The target is the sulfur relay protein TusB/DsrH from Acinetobacter. The site lies mainly along a helix near the end of the sequence shown, together with neighboring strands and loops, and the binder is a 123-residue nanobody.

Target sequence: MENQIYLIQSDYLKTQIHLSSLSQIADKTDPIILMGEAALHYNSSSLHIFENVYVLQADKLLVNMEMLPSNLKFIDYQQFAKIILQSKHCIRLN

Starting nanobody: QVQLVESGGGLVQAGGSLRLSCTASGRTSSIYIMAWFRQAPGKERDRVSAIDISDGSTWYHDSVKGRFTISRDNAKNTVYLQMNSLKPEDTAVYYCAALASDSSGLLPGYGYWGQGTQVTVSS

Computed backbone of the complex, before any changes:
């Protein structure tokens, strides 16, 4: 069974709203990718149930490395493309 | 900026074959994936197949596995979709799309799209 991917590409305030609903709509094995301002929510309690939370290397300055959650990984564009390639659906929340 | 141009659509009888082409122009070095989507009347647009431009890894929707083959010619910035054993349910507009970056970083989702090419499979 192929995973659904969630791209969170919203501003800081809208991202709060998207994350509150995410645990109800996504499987814990589904990749969650925080892009741009959304990465400022990297340590949100809404994300702790997910096994794979990703932030682009280009956005790593938005993340406090001393408070990095264990389920968060940084990916480059090629790694991002591999994730997108292998998933049946990519759902963008912007 | 990238432009995508599809060709190769048409009318074909069930059991027949068509080959679609999609040629990219412009900043083609920024493309990571080229993909084919299709949209039948009254239905949502679905990804049919995709290929990673750098290493040639492919993906196929279950409904087309074994019948469709995606391939690339990087020298020509072109991807092909060979469609064999066509069925009436394959009738749709087929769109080429690209996952790409620009000077500001990665574009959201598939950032570039062609105009589409009609494929009609008669019974």
């Amino acid at each position: 069974m192929e995973n659904q991917i969630y791209l969170i590409q919203s501003d800081y305030l809208k991202t709060q709203i998207h994350l509150s609903s995410l645990s109800q709509i996504a499987d814990k094995t589904d990749p969650i990718i925080l892009m741009g301002e959304a990465a400022l929510h990297y340590n949100s309690s809404s994300l702790h149930i997910f096994e794979n939370v990703y932030v682009l290397q280009a956005d790593k300055l938005l993340v406090n490395m001393e408070m990095l959650p264990s389920n968060l990984k940084f990916i480059d564009y090629q790694q991002f493309a591999k994730i997108i390639l292998q998933s049946k659906h990519c759902i963008r929340l912007n | 900026q990238v432009q995508l141009v599809e060709s190769g659509g048409g009318l074909v009888q069930a059991g027949g074959s068509l080959r679609l082409s999609c040629t990219a122009s412009g900043r083609t070095s920024s493309i990571y994936i080229m993909a084919w989507f299709r949209q039948a009347p009254g239905k949502e647009r679905d990804r049919v197949s995709a290929i990673d431009i750098s290493d040639g890894s492919t993906w196929y929707h279950d409904s087309v596995k074994g019948r469709f083959t995606i391939s690339r010619d990087n020298a020509k910035n072109t991807v092909y979709l060979q469609m064999n054993s066509l069925k009436p349910e394959d009738t749709a507009v087929y769109y080429c799309a690209a996952l790409a970056s620009d000077s500001s970083g990665l574009l959201p989702g598939y950032g570039y799209w062609g105009q589409g090419t009609q494929v009609t499979v008669s019974s």

Numbering is sequential along each chain and follows no antibody scheme. All structures here are models, and every verdict on binding is a prediction drawn from them, not a measurement.

At the start, binder Ile33 and Leu99 cover the helix around target Ala81 and Ile84, and framework Arg47 hydrogen-bonds to the backbone at its end. Binder Asp52 and Asp55 form salt bridges with target Lys82. Each step makes swaps in the nanobody and is compared with the parent sequence, the best design so far.

## Step 1: CDR1 and CDR2

Tyr32→Arg/Ser54→Trp is computed to be unfavorable. Arg32 still lies against target Tyr77 but brings positive charge near target Lys82, a likely repulsion. Trp54 gives up serine's hydrogen bond to target Gln78, and binder Leu106 loses its hold on target Met35 and Tyr77.

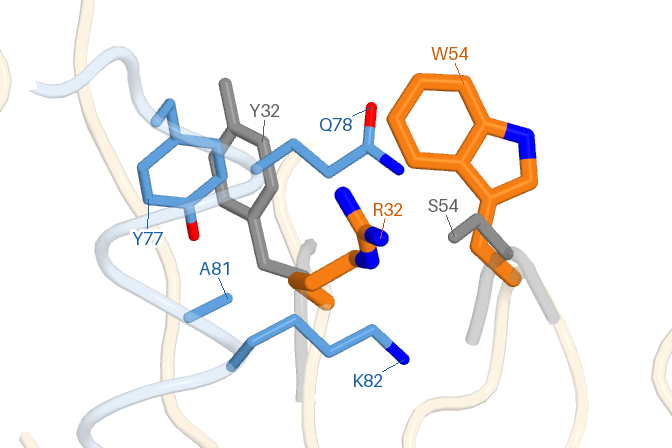
Tyr32→Arg/Ser54→Trp near target Tyr77, Gln78 and Lys82, with old side chains gray, new ones orange and target residues blue. Throughout, dashed lines are the polar contacts of just the one model drawn; a bond that most other predictions lack is treated as absent in the text.

## Step 2: CDR1 and CDR3

Ile33→Phe/Ser101→Ile/Leu106→Phe is computed to be strongly unfavorable. No reliable bound structure emerges. The original residues all sit against the target helix, so larger ones may crowd it, though no single swap can be blamed.

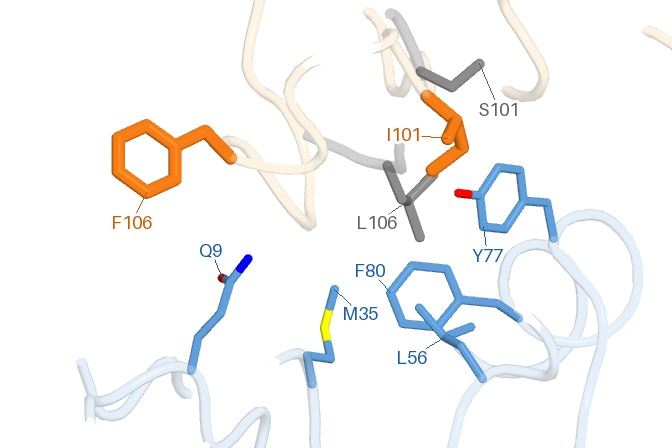
Leu106→Phe/Ser101→Ile laid onto the parent's pose, near target Met35, Tyr77 and Phe80.

## Step 3: Neighbors in CDR3

Leu107→Tyr/Pro108→Asn/Gly109→Pro is computed to be favorable and becomes the parent sequence. Gly109 only grazes the target, whereas Pro109 nestles against target Leu7, Ile84 and Cys90. Asn108 drops the old contacts with target Gln9 and Arg92, and Tyr107 just brushes Arg92. Moving the proline may bury more nonpolar surface, but the swaps are not tested separately here.

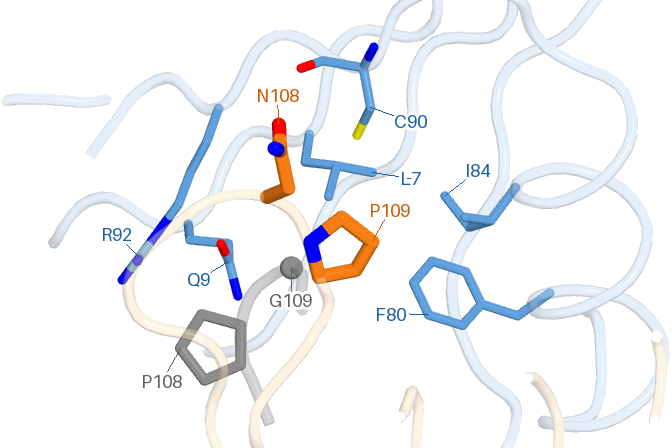
Gly109→Pro/Pro108→Asn with target Leu7, Gln9, Ile84, Cys90 and Arg92.

## Step 4: Positions 33, 54 and 57

The change Ile33→Leu/Ser54→Thr/Ser57→His is computed to be neutral, so the parent stays. Leu33 keeps target Ile84 and Leu85 but loses Ala81, while Thr54, like serine, skims target Gln78. His57 forfeits a hydrogen bond to target Lys82, which suggests that bond is dispensable.

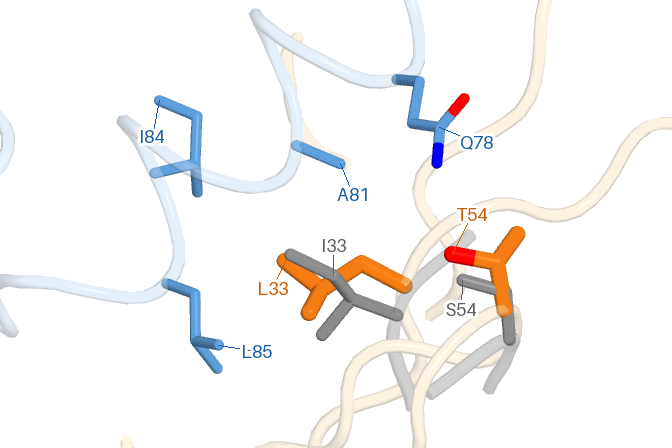
Ile33→Leu/Ser54→Thr beside target Gln78, Ala81, Ile84 and Leu85.

## Step 5: Across the three CDRs

Tyr32→Leu/Asp52→Leu/Gly105→Arg is computed to be favorable, and these swaps are carried forward. Leu32 keeps contact with target Tyr77 and Ala81. Leu52 trades the salt bridge to target Lys82 for nonpolar contact with Ala81, and Arg105 gains a bridge to target Asp59. Exposed salt bridges compete with water, so covering a nonpolar patch can plausibly repay losing one.

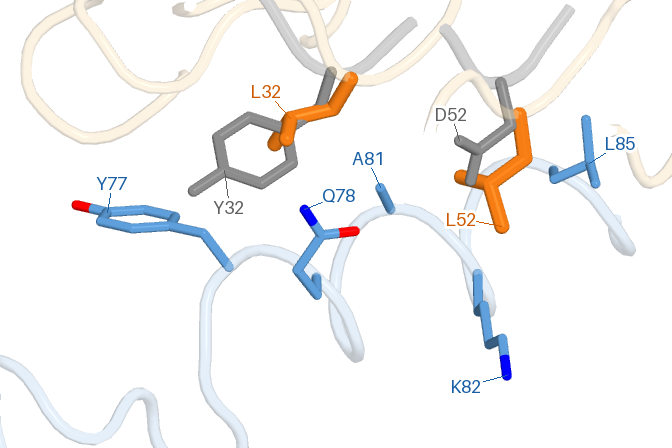
Tyr32→Leu/Asp52→Leu along target Tyr77, Ala81 and Lys82.

## Step 6: Position 107

On its own, Tyr107→Leu is computed to be neutral and is not kept. Both side chains only graze target Gln9 and Arg92, so in this parent the ring appears to contribute little.

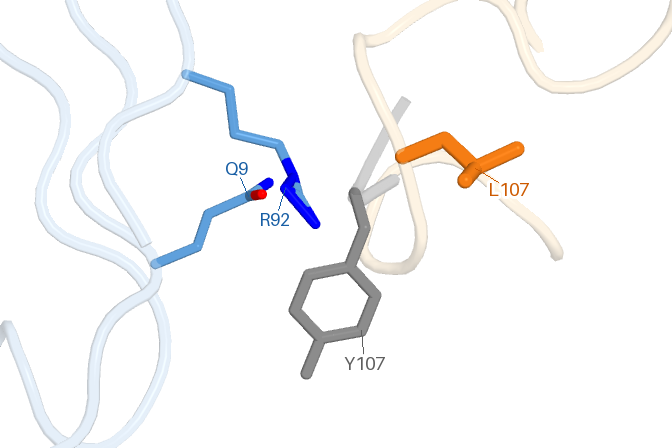
Tyr107→Leu near target Gln9 and Arg92.

## Step 7: Position 110

Tyr110→Arg is computed to be strongly unfavorable. Tyrosine rests on target Ile84, while arginine finds no lasting partner. Binder Arg47, Arg105 and Pro109 lose contacts too, suggesting that the ring supports the surrounding interface as well as covering a hydrophobic residue.

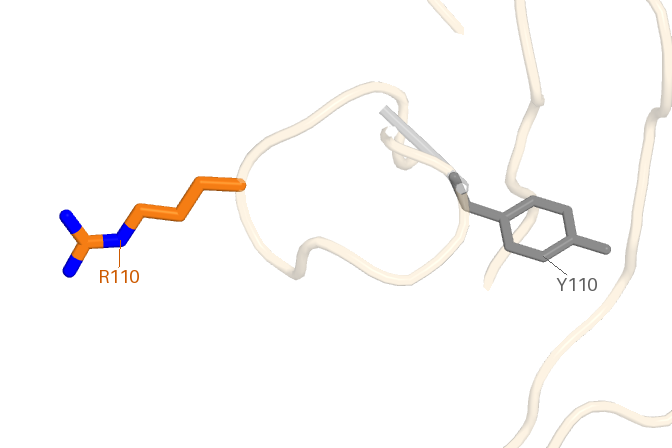
Tyr110→Arg with the parent laid onto the new pose and no target residue close enough to draw.

## Step 8: Positions 32, 52 and 107

Together, Leu32→Gly/Leu52→Thr/Tyr107→Gln is computed to be unfavorable. Gly32 has no side chain to cover target Tyr77 and Ala81, Thr52 shifts from Ala81 to Leu85, and Gln107 stays marginal. Binder Arg105 and Tyr110 also lose their partners. Thinner coverage of the helix is one possible cause.

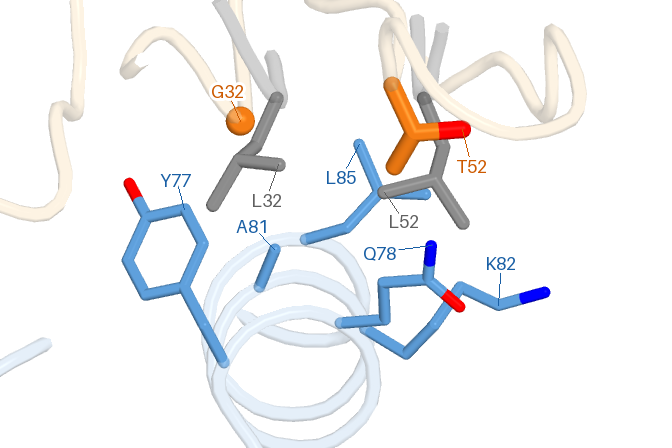
Leu52→Thr/Leu32→Gly with target Tyr77, Ala81 and Leu85.

## Step 9: Positions 32, 52 and 59

Leu32→Ile/Leu52→Thr/Trp59→Phe is computed to be strongly unfavorable. Ile32 preserves leucine's contacts, but Thr52 again leaves target Ala81. Phe59 retains only target Leu85, giving up Gln86, Lys88 and a hydrogen bond to Glu2 that its ring cannot donate. The binder's Arg105 salt bridge also disappears.

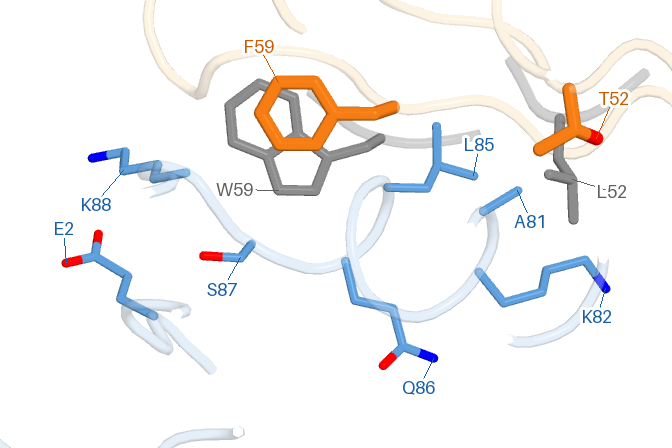
Trp59→Phe/Leu52→Thr near target Glu2, Ala81, Leu85, Gln86 and Lys88.

## Step 10: Within CDR2

The set Ile51→Tyr/Leu52→Ser/Trp59→Phe is computed to be unfavorable. Position 51 stays peripheral, Ser52 loses target Ala81, and Phe59 again loses target Glu2. A new salt bridge from binder Asp62 to target Lys88 apparently does not make up the difference.

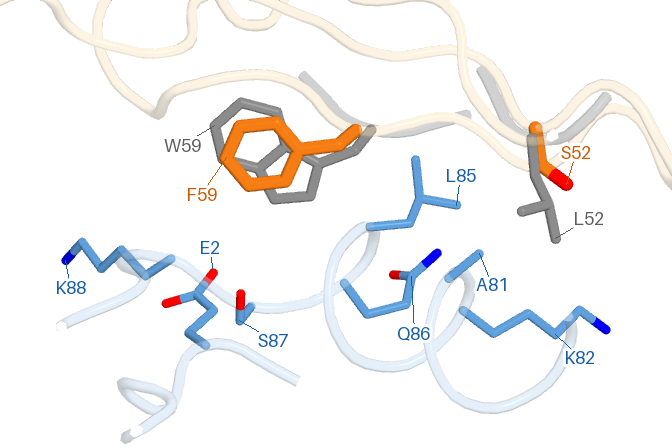
Trp59→Phe/Leu52→Ser near target Glu2, Ala81, Leu85 and Lys88.

## Step 11: Positions 59 and 103

Trp59→Lys/Ser103→Pro is computed to be favorable, giving a new parent sequence. Lys59 turns the hydrogen bond with target Glu2 into a salt bridge, keeps Leu85 and Gln86, and leaves Lys88. Lysine may suit this spot because it pairs a nonpolar stem with a polar tip.

Pro103 lightly touches target Tyr77 and may stiffen CDR3. Binder Tyr107 now reaches target Met35, while binder Arg105 loses its salt bridge.

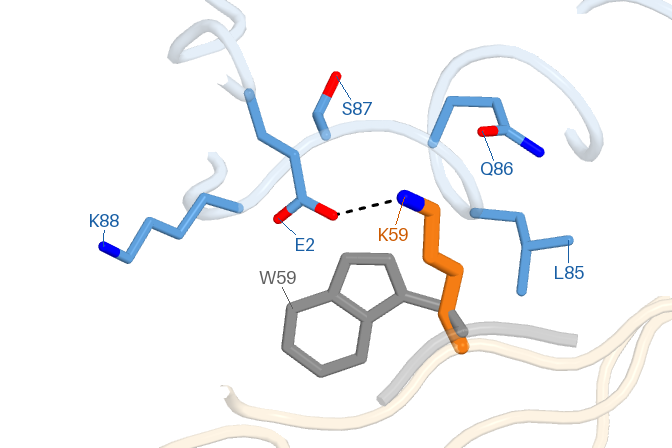
Trp59→Lys with target Glu2, Leu85, Gln86 and Lys88.

## Step 12: Position 106

The single swap Leu106→Tyr is computed to be unfavorable. Leucine lies against target Tyr77 and Phe80. Tyrosine instead meets target Met35 and hydrogen-bonds to target Asp59 and, through its backbone, to Gln9. The new bonds seem not to repay leaving the aromatic patch.

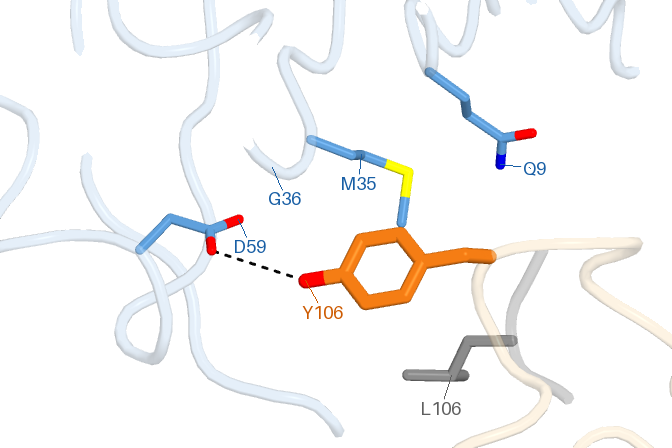
Leu106→Tyr with the parent laid onto the new pose, near target Gln9, Met35 and Asp59.

## Step 13: Positions 33 and 107

Ile33→Val/Tyr107→Leu is computed to be strongly unfavorable. The shorter Val33 keeps target Ala81 but loses Ile84 and Leu85. Leu107 settles against target Met35, Tyr77 and Phe80, abandoning the hydrogen bonds that Tyr107 now makes with target Gln9, Gly36 and Arg92. The swap that was neutral in step 6 removes much more here, although Val33 could also explain the loss.

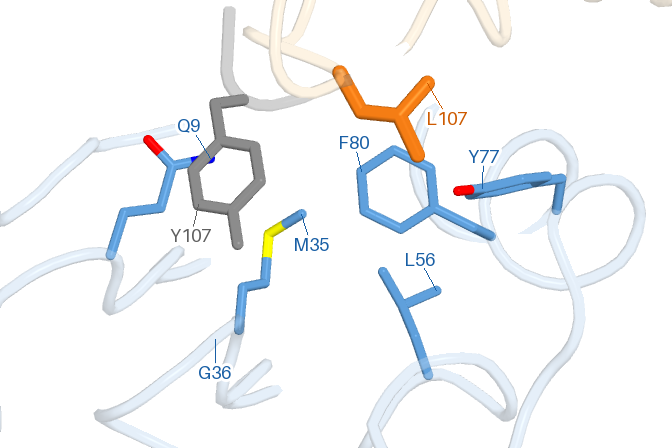
Tyr107→Leu among target Gln9, Met35, Gly36, Tyr77 and Phe80.

## Step 14: Positions 52, 54 and 107

In combination, Leu52→Phe/Ser54→Pro/Tyr107→Ile is computed to be unfavorable. Phe52 spreads from target Ala81 onto Lys82 and Leu85, but Pro54 loses the hydrogen bond to target Gln78. Ile107 keeps its backbone bonds while losing tyrosine's side-chain contacts with target Gln9, Met35 and Gly36. These losses may outweigh the wider coverage.

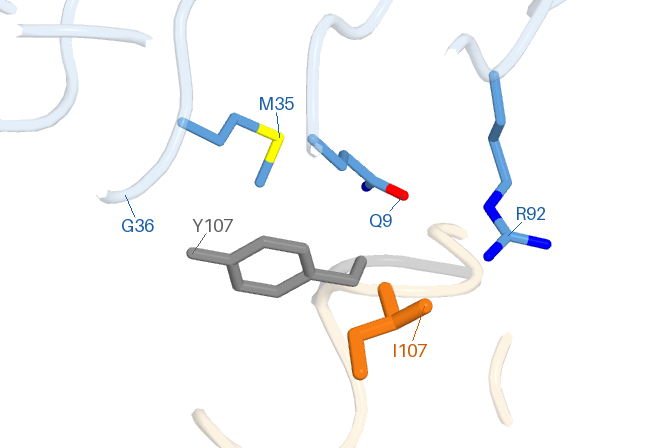
Tyr107→Ile beside target Gln9, Met35, Gly36 and Arg92.

## Step 15: Positions 52, 59 and 110

Leu52→Phe/Lys59→Arg/Tyr110→Phe is computed to be strongly unfavorable. The parent's residues contact target Ala81, Glu2 and Ile84, respectively, but the variant cannot be placed reliably. Each swap preserves broad chemical character, and contacts offer no explanation.

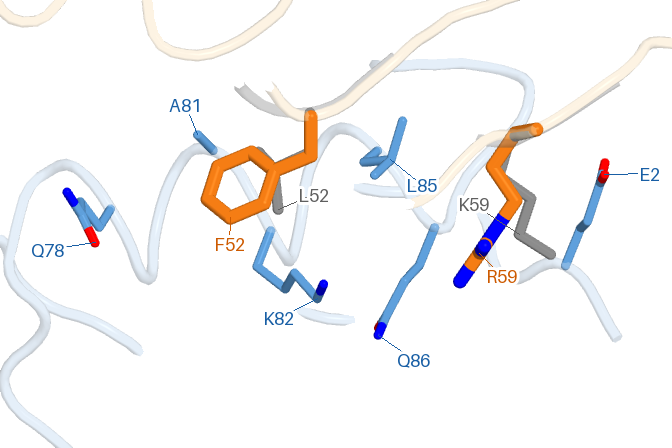
Leu52→Phe/Lys59→Arg with target Glu2, Ala81, Lys82, Leu85 and Gln86.

## Step 16: Positions 32, 106 and 107

Leu32→Tyr/Leu106→Ala/Tyr107→Leu is computed to be unfavorable. Tyr32 adds contact with target Gln78, but Ala106 loses target Tyr77 and Phe80, and Leu107 retains only a backbone bond to target Gln9. The smaller CDR3 side chains probably leave this surface less well filled.

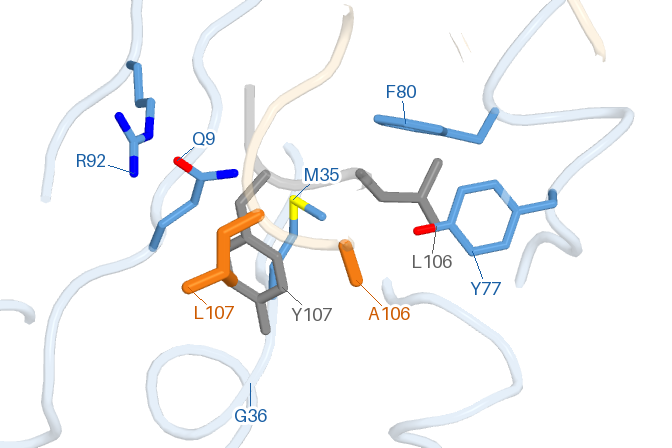
Tyr107→Leu/Leu106→Ala near target Gln9, Met35, Tyr77 and Phe80.

## Step 17: Position 111

Gly111→Trp is computed to be favorable and joins the parent sequence. Glycine makes no steady contact, and tryptophan only brushes target Ile84, so the benefit is probably indirect. CDR3 rearranges: binder Tyr107 now hydrogen-bonds to the backbone of target Gln9 and Ser10, while binder Pro109 leaves target Leu7 and Ile84.

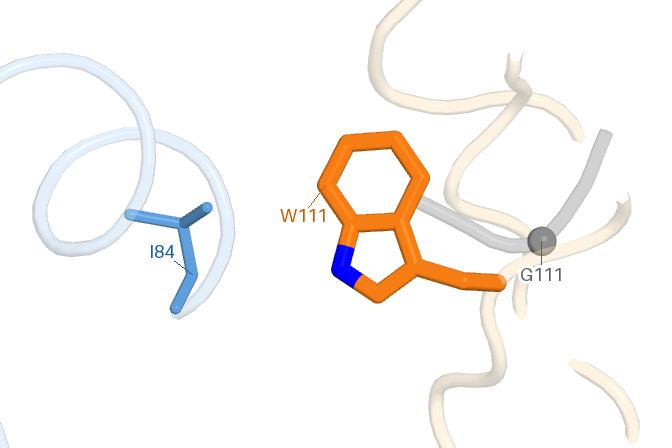
Gly111→Trp next to target Ile84.

## Step 18: Positions 52, 57 and 107

Leu52→Tyr/Ser57→Tyr/Tyr107→Phe is computed to be strongly unfavorable, with no dependable model of the complex. Phe107 lacks the hydroxyl that can bond to the target backbone, and the new CDR2 rings may crowd the helix near target Ala81 and Leu85. Neither explanation is isolated.

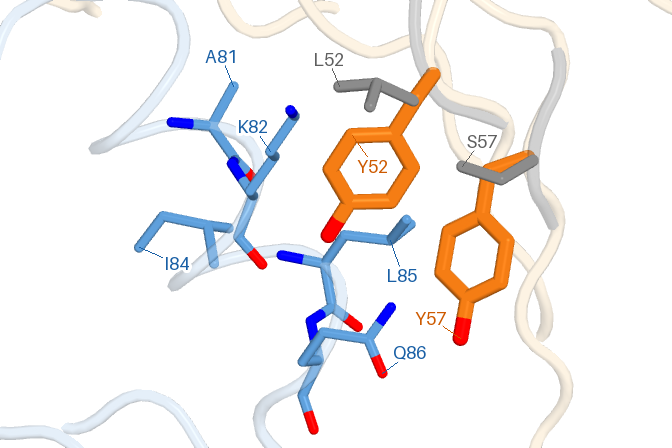
Leu52→Tyr/Ser57→Tyr laid onto the parent's pose, near target Ala81, Lys82 and Leu85.

## What the target wants

The best design comes from step 17 and accumulates the swaps of steps 3, 5, 11 and 17. It is computed to be far more favorable than the start, with a confidently modeled interface.

Final nanobody: QVQLVESGGGLVQAGGSLRLSCTASGRTSSILIMAWFRQAPGKERDRVSAILISDGSTKYHDSVKGRFTISRDNAKNTVYLQMNSLKPEDTAVYYCAALASDPSRLYNPYWYWGQGTQVTVSS

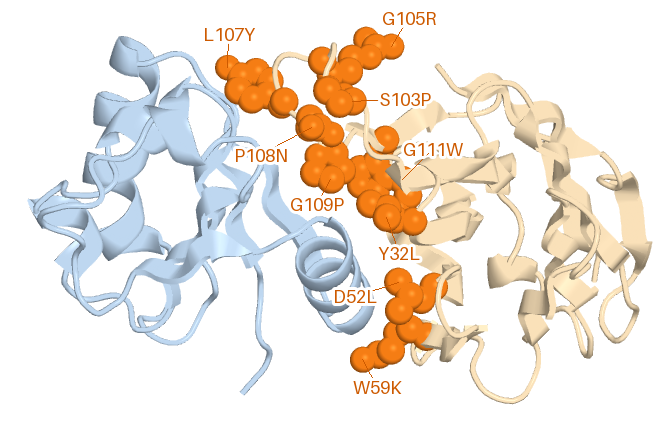
The final complex, with the target pale blue, the binder pale orange and side chains that differ from the start as orange spheres.

The predictions favor medium-sized nonpolar side chains along the target helix. Binder Leu32, Ile33, Leu52 and Leu99 surround target Ala81 and extend to Tyr77, Phe80, Ile84 and Leu85. Polar groups hold the edges: binder Ser54 bonds to target Gln78, and binder Arg47 and Lys59 bond to the backbone near the helix end. The salt bridge from binder Lys59 to target Glu2 does not persist in the final model.

In CDR3, the predictions favor tyrosine at 107, reaching target Gln9, Ser10, Met35 and Gly36. Binder Asn108 hydrogen-bonds to target Tyr77, and binder Pro109 lies against target Leu56, Tyr77 and Phe80. Leucine at 106, tyrosine at 110 and tryptophan at 111 are also preferred, though none is a main contact in the final model.

The clearest swaps to avoid are arginine at 110 and tyrosine at 106, each computed to be unfavorable alone. Combined swaps give weaker evidence against positive charge at 32, valine or phenylalanine at 33, small polar or aromatic residues at 52, phenylalanine at 59, and replacing Tyr107 once it engages the target.